Edits to a nanobody designed against a Rhodobacterales acetolactate synthase

Target, acetolactate synthase from Rhodobacterales (possibly a single domain): MVPVPSGQHVELTEVLLDDTPGETWARFRFVAPQIARDGGDISYETAIADMDALCRGLILPYLEEYDLDPRRIVISLSDRDVPFGAADPDATQFFEAYRPNAADCIWEEF

Starting nanobody, numbered sequentially like the target: DVQLVESGGGLVQPGGSLRLSCAASESLSSSDAMAWYRQGPGEQRELVAVINYYGRTLYADSVKGRFTISRDNAKNMVYLLMSNLRPEDTAVYYCNRFSGGPWGQGTQVTVSS

A model of the two together, with the target as the first chain:
Amino acid sequence: MVPVPSGQHVELTEVLLDDTPGETWARFRFVAPQIARDGGDISYETAIADMDALCRGLILPYLEEYDLDPRRIVISLSDRDVPFGAADPDATQFFEAYRPNAADCIWEEF
Amino acid sequence: DVQLVESGGGLVQPGGSLRLSCAASESLSSSDAMAWYRQGPGEQRELVAVINYYGRTLYADSVKGRFTISRDNAKNMVYLLMSNLRPEDTAVYYCNRFSGGPWGQGTQVTVSS
Repeated sequence: MVPVPSGQHVELTEVLLDDTPGETWARFRFVAPQIARDGGDISYETAIADMDALCRGLILPYLEEYDLDPRRIVISLSDRDVPFGAADPDATQFFEAYRPNAADCIWEEF
Repeated sequence: DVQLVESGGGLVQPGGSLRLSCAASESLSSSDAMAWYRQGPGEQRELVAVINYYGRTLYADSVKGRFTISRDNAKNMVYLLMSNLRPEDTAVYYCNRFSGGPWGQGTQVTVSS
């Protein structure tokens, strides 16, 4: 369990390096059952703060530890385990992208 | 599997406009974010614009103020309205889910006088 501001349950399930967009994206994929449209109580607005905290508190240290230098960090939260690249119309997924800047995650336009 | 088909490309003069369409074979109501990318001749693919399910948008600096991404979730469509086109916008344009997935064949946009 990874601590986040909302207190919801968030579990990192996969880290991928993805070069298909034309630059290296580090995709950090989490399962967060409480964002579900049916029965969940975590909104996208609440989850934004959680994703910001994940980026700074977990992802930046991970990048340093493994000597990774991606152009973008992409965080995904999914209410259920959906394979990368697969579609599940019943799943709830939230995404955010960041540019890493030494000790910070910059949430900005491209 | 969701299949994405790009259309709406063509030959246009500088300063012109085009609207690209991206048709999905299945519902996009999975809360996925959608993106347009482009790849010029001999160049790497680059991200152009993103729109999430809730309507929030991000744009590459090179197209900001000229391009508009939009989506119609009921019709499973994503659009890219391109205005004030320049020769450097010449590329094959692709849509894809921001979460990843197979790439389509794209639609060619050529901006030439």

All structures and binding outcomes described here were predicted by computation, and none was measured.

Trial 1. V50Y+F98I was made on the starting design, the first parent (the best design so far). Binder V50, in CDR2, had no steady target contact, while F98, in CDR3, lay against target W25, V74, F95 and A97 and formed a backbone hydrogen bond to R27. The pair was predicted to be harmless, scoring about level with the parent, and was not kept. Y50 hydrogen-bonded to target E96 and the F95 backbone and rested against F110. I98 retained W25, V74 and the R27 bond but lost F95 and A97. Gains at one position may have offset losses at the other.

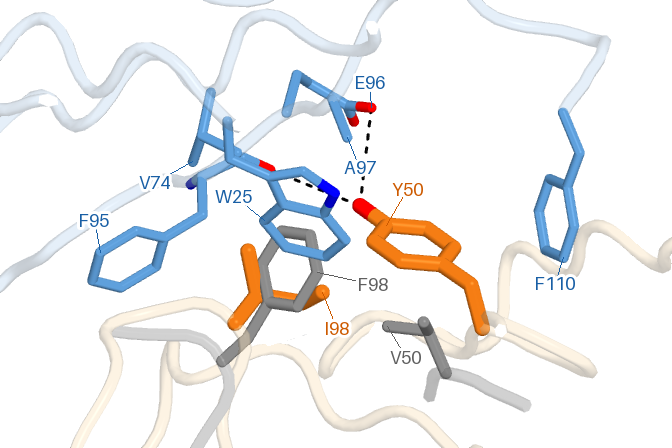
V50Y+F98I beside target W25, V74, F95, E96, A97 and F110, with old side chains in gray, new ones in orange and target residues in blue. Dashes in these pictures mark polar contacts in a single prediction; the text goes by what most predictions agree on, which may be fewer bonds.

Trial 2. D32N+F98D altered binder D32, a CDR1 residue that grazed target F95, together with F98 and its nonpolar contacts around target W25. The variant scored below the parent, and the model could not place it reliably on the target. Putting a carboxylate against a hydrophobic patch is a likely cause, since it would shed water without finding a polar partner, but the two edits were not separated here.

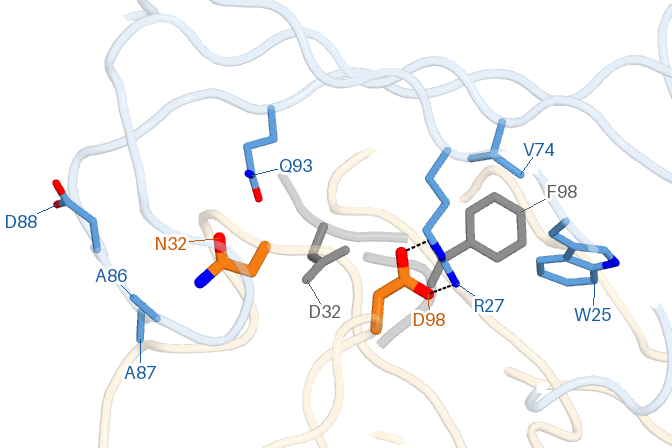
D32N+F98D with target W25, R27, V74, D88 and Q93.

Trial 3. D32K+N52Y reversed the charge at binder position 32, on the edge of target F95, and replaced CDR2 residue N52, which hydrogen-bonded to target Y44. This combination was predicted to be very harmful. No dependable binding arrangement emerged. The long, positive lysine may have fitted poorly where aspartate had been, although a contribution from Y52 could not be excluded.

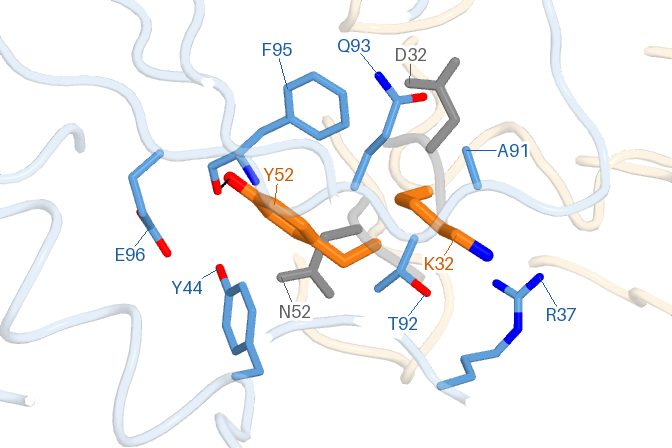
D32K+N52Y with target R37, Y44, Q93, F95 and E96.

Trial 4. R97T shortened a CDR3 arginine that hydrogen-bonded to the backbone of target G85 and A86. It scored below the parent. T97 made no steady contact, and neighboring binder F98 lost touch with target V74. Arginine can donate hydrogen bonds to exposed carbonyls at the end of a long side chain, and threonine probably could not reach this loop.

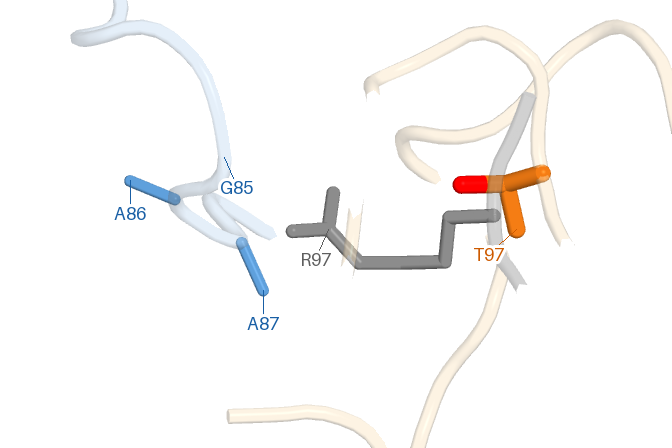
R97T beside target G85, A86 and A87.

Trial 5. P102T replaced a proline at the end of CDR3 that had no steady contact with the target. The edit was predicted to be helpful, and the variant became the parent. T102 also stayed clear of the target, but the nearby framework engaged more fully: binder R45 hydrogen-bonded to the backbone of target T20, and W103 bonded to T20 and settled against P21. Binder S99 lost its contact with target F95. Removing the proline's backbone constraint may have let the base of the loop seat better, though similar T20 bonds had appeared in trial 1 without a net gain.

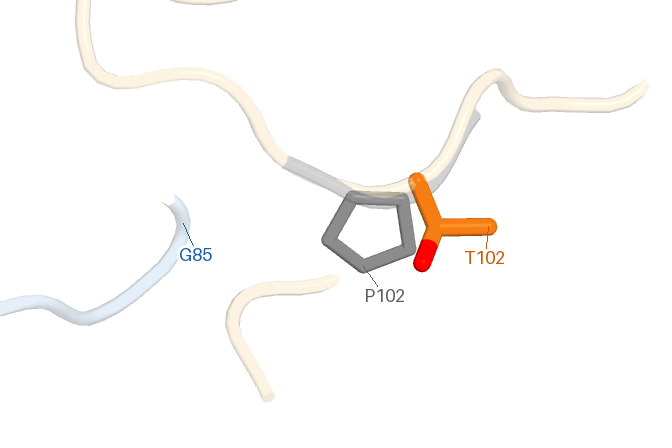
P102T with target G85.

Trial 6. S31A removed the hydroxyl from a CDR1 serine that, in the new parent, rested against target Q93. The result fell below the parent. A31 only brushed target Q93 and F95, suggesting that so small a side chain covered this surface too thinly.

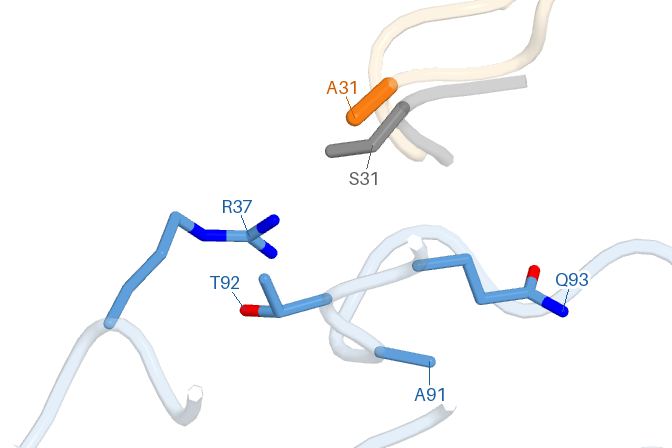
S31A among target R37, A91, T92 and Q93.

Trial 7. D32Y introduced an aromatic ring where binder D32 now lay against target F95. It scored far below the parent, and its position on the target was uncertain. Although a ring might seem a natural partner for phenylalanine, there may have been too little room for it. Asparagine and lysine had also appeared here in unsuccessful pairs, so the aspartate's shape or charge may have mattered.

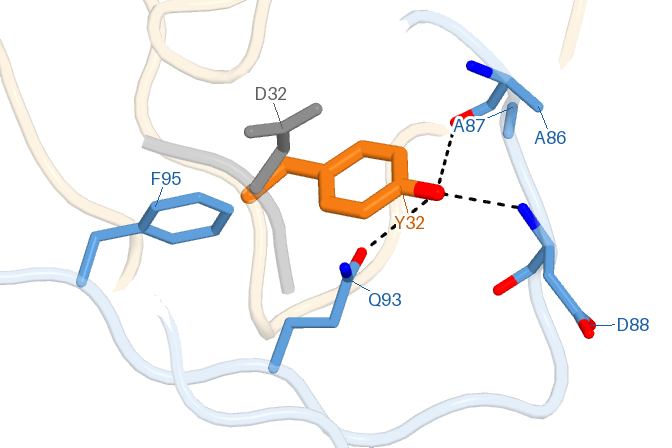
D32Y beside target A86, A87, D88, Q93 and F95.

Trial 8. S30V+S31A made adjacent CDR1 serines nonpolar. Binder S30 had lightly touched target A91 and Q93, and S31 had leaned on Q93. Together the edits were predicted to be harmful. V30 only skimmed target R37, P89 and A91, while A31 kept the Q93 contact. Elsewhere, binder F98 and S99 regained target A97 and F95, respectively, and W103 lost P21. These mixed changes offered no clear explanation, but S31A had been unfavorable alone, and valine did not rescue it.

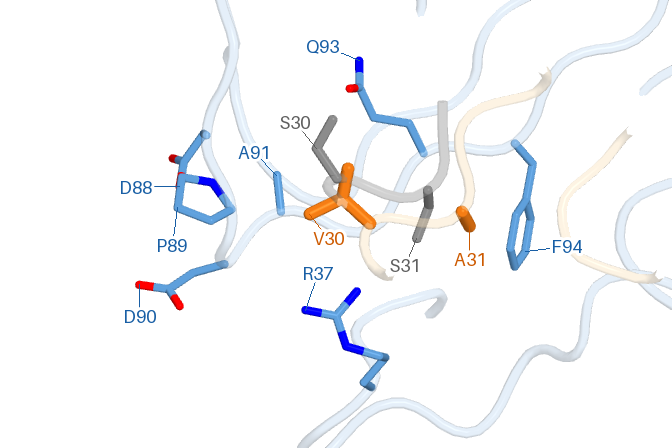
S30V+S31A with target R37, P89, A91, Q93 and F94.

Trial 9. F98D was made alone, replacing the binder ring that sat against target W25, V74 and F95 and whose backbone bonded to R27. The variant scored far below the parent and could not be docked with confidence. This isolated one edit from trial 2 and supported the inference that the site needs a hydrophobic side chain. Target R27, despite its positive charge, apparently offered aspartate little compensation.

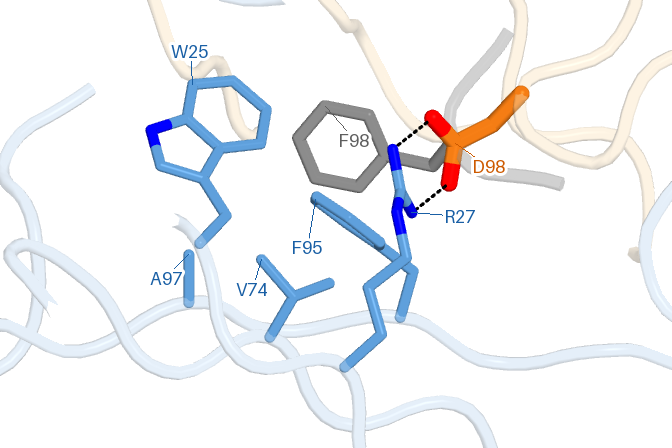
F98D among target W25, R27, V74, F95 and A97.

Trial 10. S99R lengthened a CDR3 residue whose backbone hydrogen-bonded to that of target G85. The prediction was strongly harmful, with no reliable model of the complex. A backbone bond implies a close approach, so arginine may have lacked space. Repulsion from nearby target R27 and R29 was another possibility.

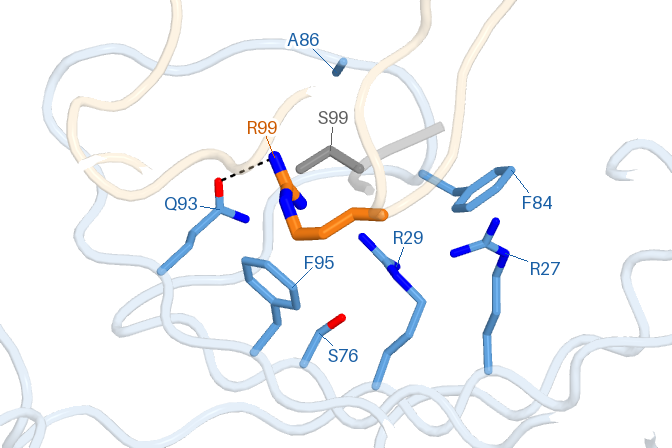
S99R with target R27, R29, F84, A86 and F95.

Trial 11. F98W+G100S enlarged both binder F98, on the patch formed by target W25, V74 and F95, and G100, which grazed target F84 and G85. The pair landed far below the parent, and no convincing bound arrangement was found. Tryptophan may have overfilled the site, or serine may have disfavored a turn that glycine allowed. Neither edit was tried alone.

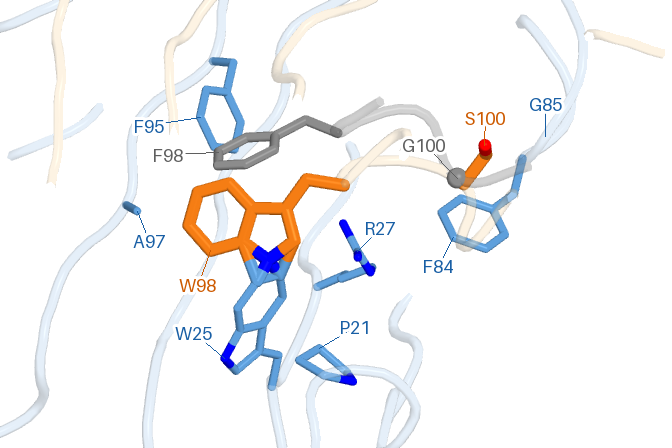
F98W+G100S with target W25, R27, F84, G85 and F95.

Trial 12. Y59M changed a CDR2 tyrosine that made only glancing contact with target F110. It was predicted to be harmless but brought no gain, so the parent stayed. M59 had no steady contact, and binder S99 exchanged its backbone bond to target G85 for contact with F95. The tyrosine ring therefore seemed to contribute little at this edge of the interface.

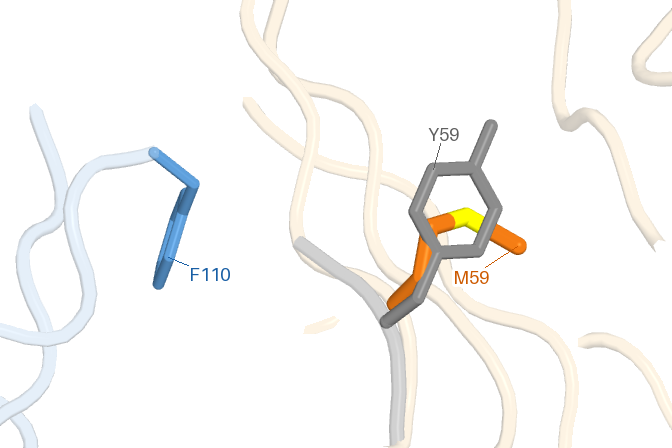
Y59M near target F110.

Trial 13. G101S added a side chain to a CDR3 glycine that lightly touched target G85. The variant scored far below the parent. S101 still brushed G85, but binder R45 and W103 lost their hydrogen bonds to target T20, and W103 left P21. These were the contacts gained with P102T, which suggested that glycine permitted a loop shape needed to seat the framework.

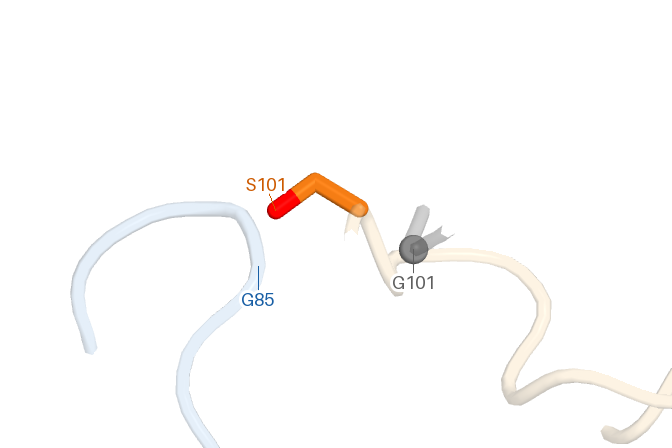
G101S beside target G85.

Trial 14. S31Y+N52W placed aromatic residues in CDR1 and CDR2, where binder S31 had contacted target Q93 and N52 had hydrogen-bonded to Y44. The pair scored above the parent and replaced it. Y31 lay against target R37, T92 and F94, W52 hydrogen-bonded to the backbone of target F95, and binder S99 regained contact with F95. Tyrosine probably covered surface beyond the reach of serine or alanine, while the tryptophan NH could satisfy a backbone carbonyl on the target strand. The benefit could not be assigned to either edit alone, but bulk at position 52 was evidently tolerable.

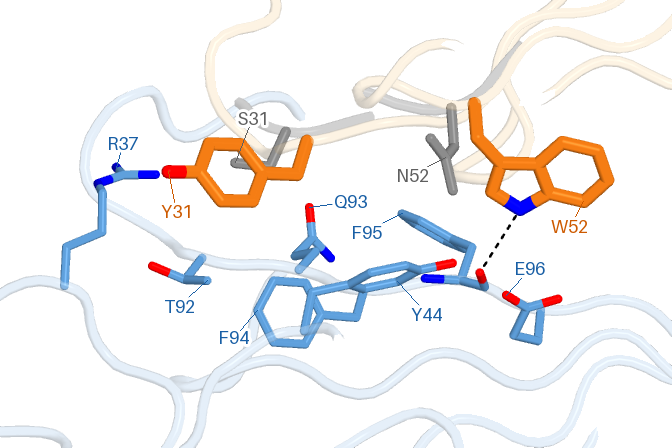
S31Y+N52W with target R37, Y44, T92, F94 and F95.

Trial 15. Y59E+R97Y altered binder Y59, still at the fringe of target F110, and R97, which bonded to the backbone of target G85. This pair was predicted to be harmful. E59 continued to graze F110, but Y97 found no steady contact, and binder S99 lost its backbone bond to G85. Given trials 4 and 12, losing the arginine was the likelier cause, although the new charge at position 59 was not tested separately.

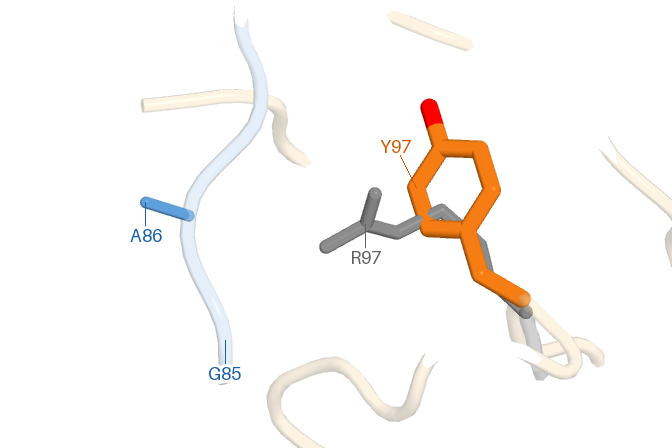
R97Y beside target G85 and A86.

Trial 16. F98Y added a hydroxyl to the binder ring that rested on target W25 and F95. The variant scored below the parent. Y98 kept W25 and the backbone bond to R27 but traded F95 for target A97. Binder R97 gained a bond to the backbone of target A86, while S99 lost its bond to G85. The hydroxyl may have been poorly accommodated on this nonpolar patch, shifting the ring away from F95.

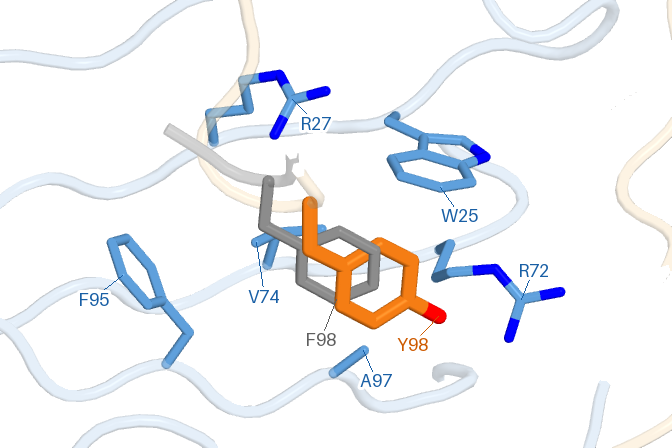
F98Y among target W25, R27, V74, F95 and A97.

The best design carried S31Y+N52W+P102T. It scored far above the starting design, and its interface was predicted with moderate confidence.

Final nanobody: DVQLVESGGGLVQPGGSLRLSCAASESLSSYDAMAWYRQGPGEQRELVAVIWYYGRTLYADSVKGRFTISRDNAKNMVYLLMSNLRPEDTAVYYCNRFSGGTWGQGTQVTVSS

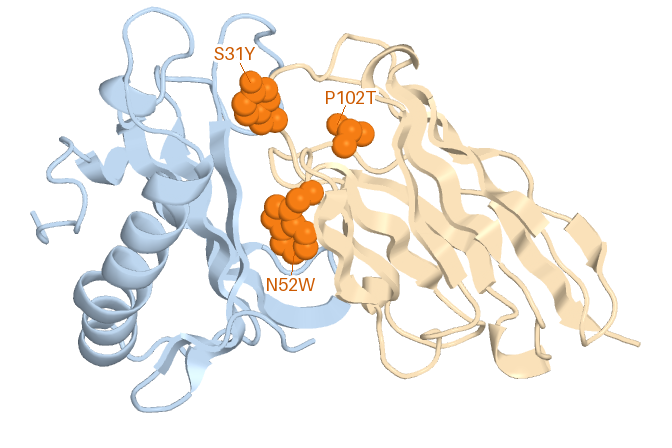
The final complex, with the target in pale blue, the binder in pale orange and side chains that differ from the start as orange spheres.

The predictions favor a binder that covers target W25 and F95 with a hydrophobic residue at position 98. Phenylalanine suited it, and isoleucine was tolerated alongside V50Y. They also favor arginine at binder position 97 to reach the backbone of the target's G85 loop, a small residue at 99, glycine at 101 and threonine over proline at 102, with framework R45 and W103 meeting target T20. In CDR1 and CDR2, they favor the Y31 and W52 pair against the target's 92–95 segment and R37, with D32 retained. The modelled interface also included binder Y37 and L47 on target W25, Y54 on Y44, L58 on F110 and a salt bridge from R56 to E96, none of which was tested by editing. Binder position 59 accepted methionine. The predictions argue against aspartate or tyrosine at binder position 98, alanine at 31, tyrosine at 32, replacing R97, and enlarging the small CDR3 residues at 99 and 101.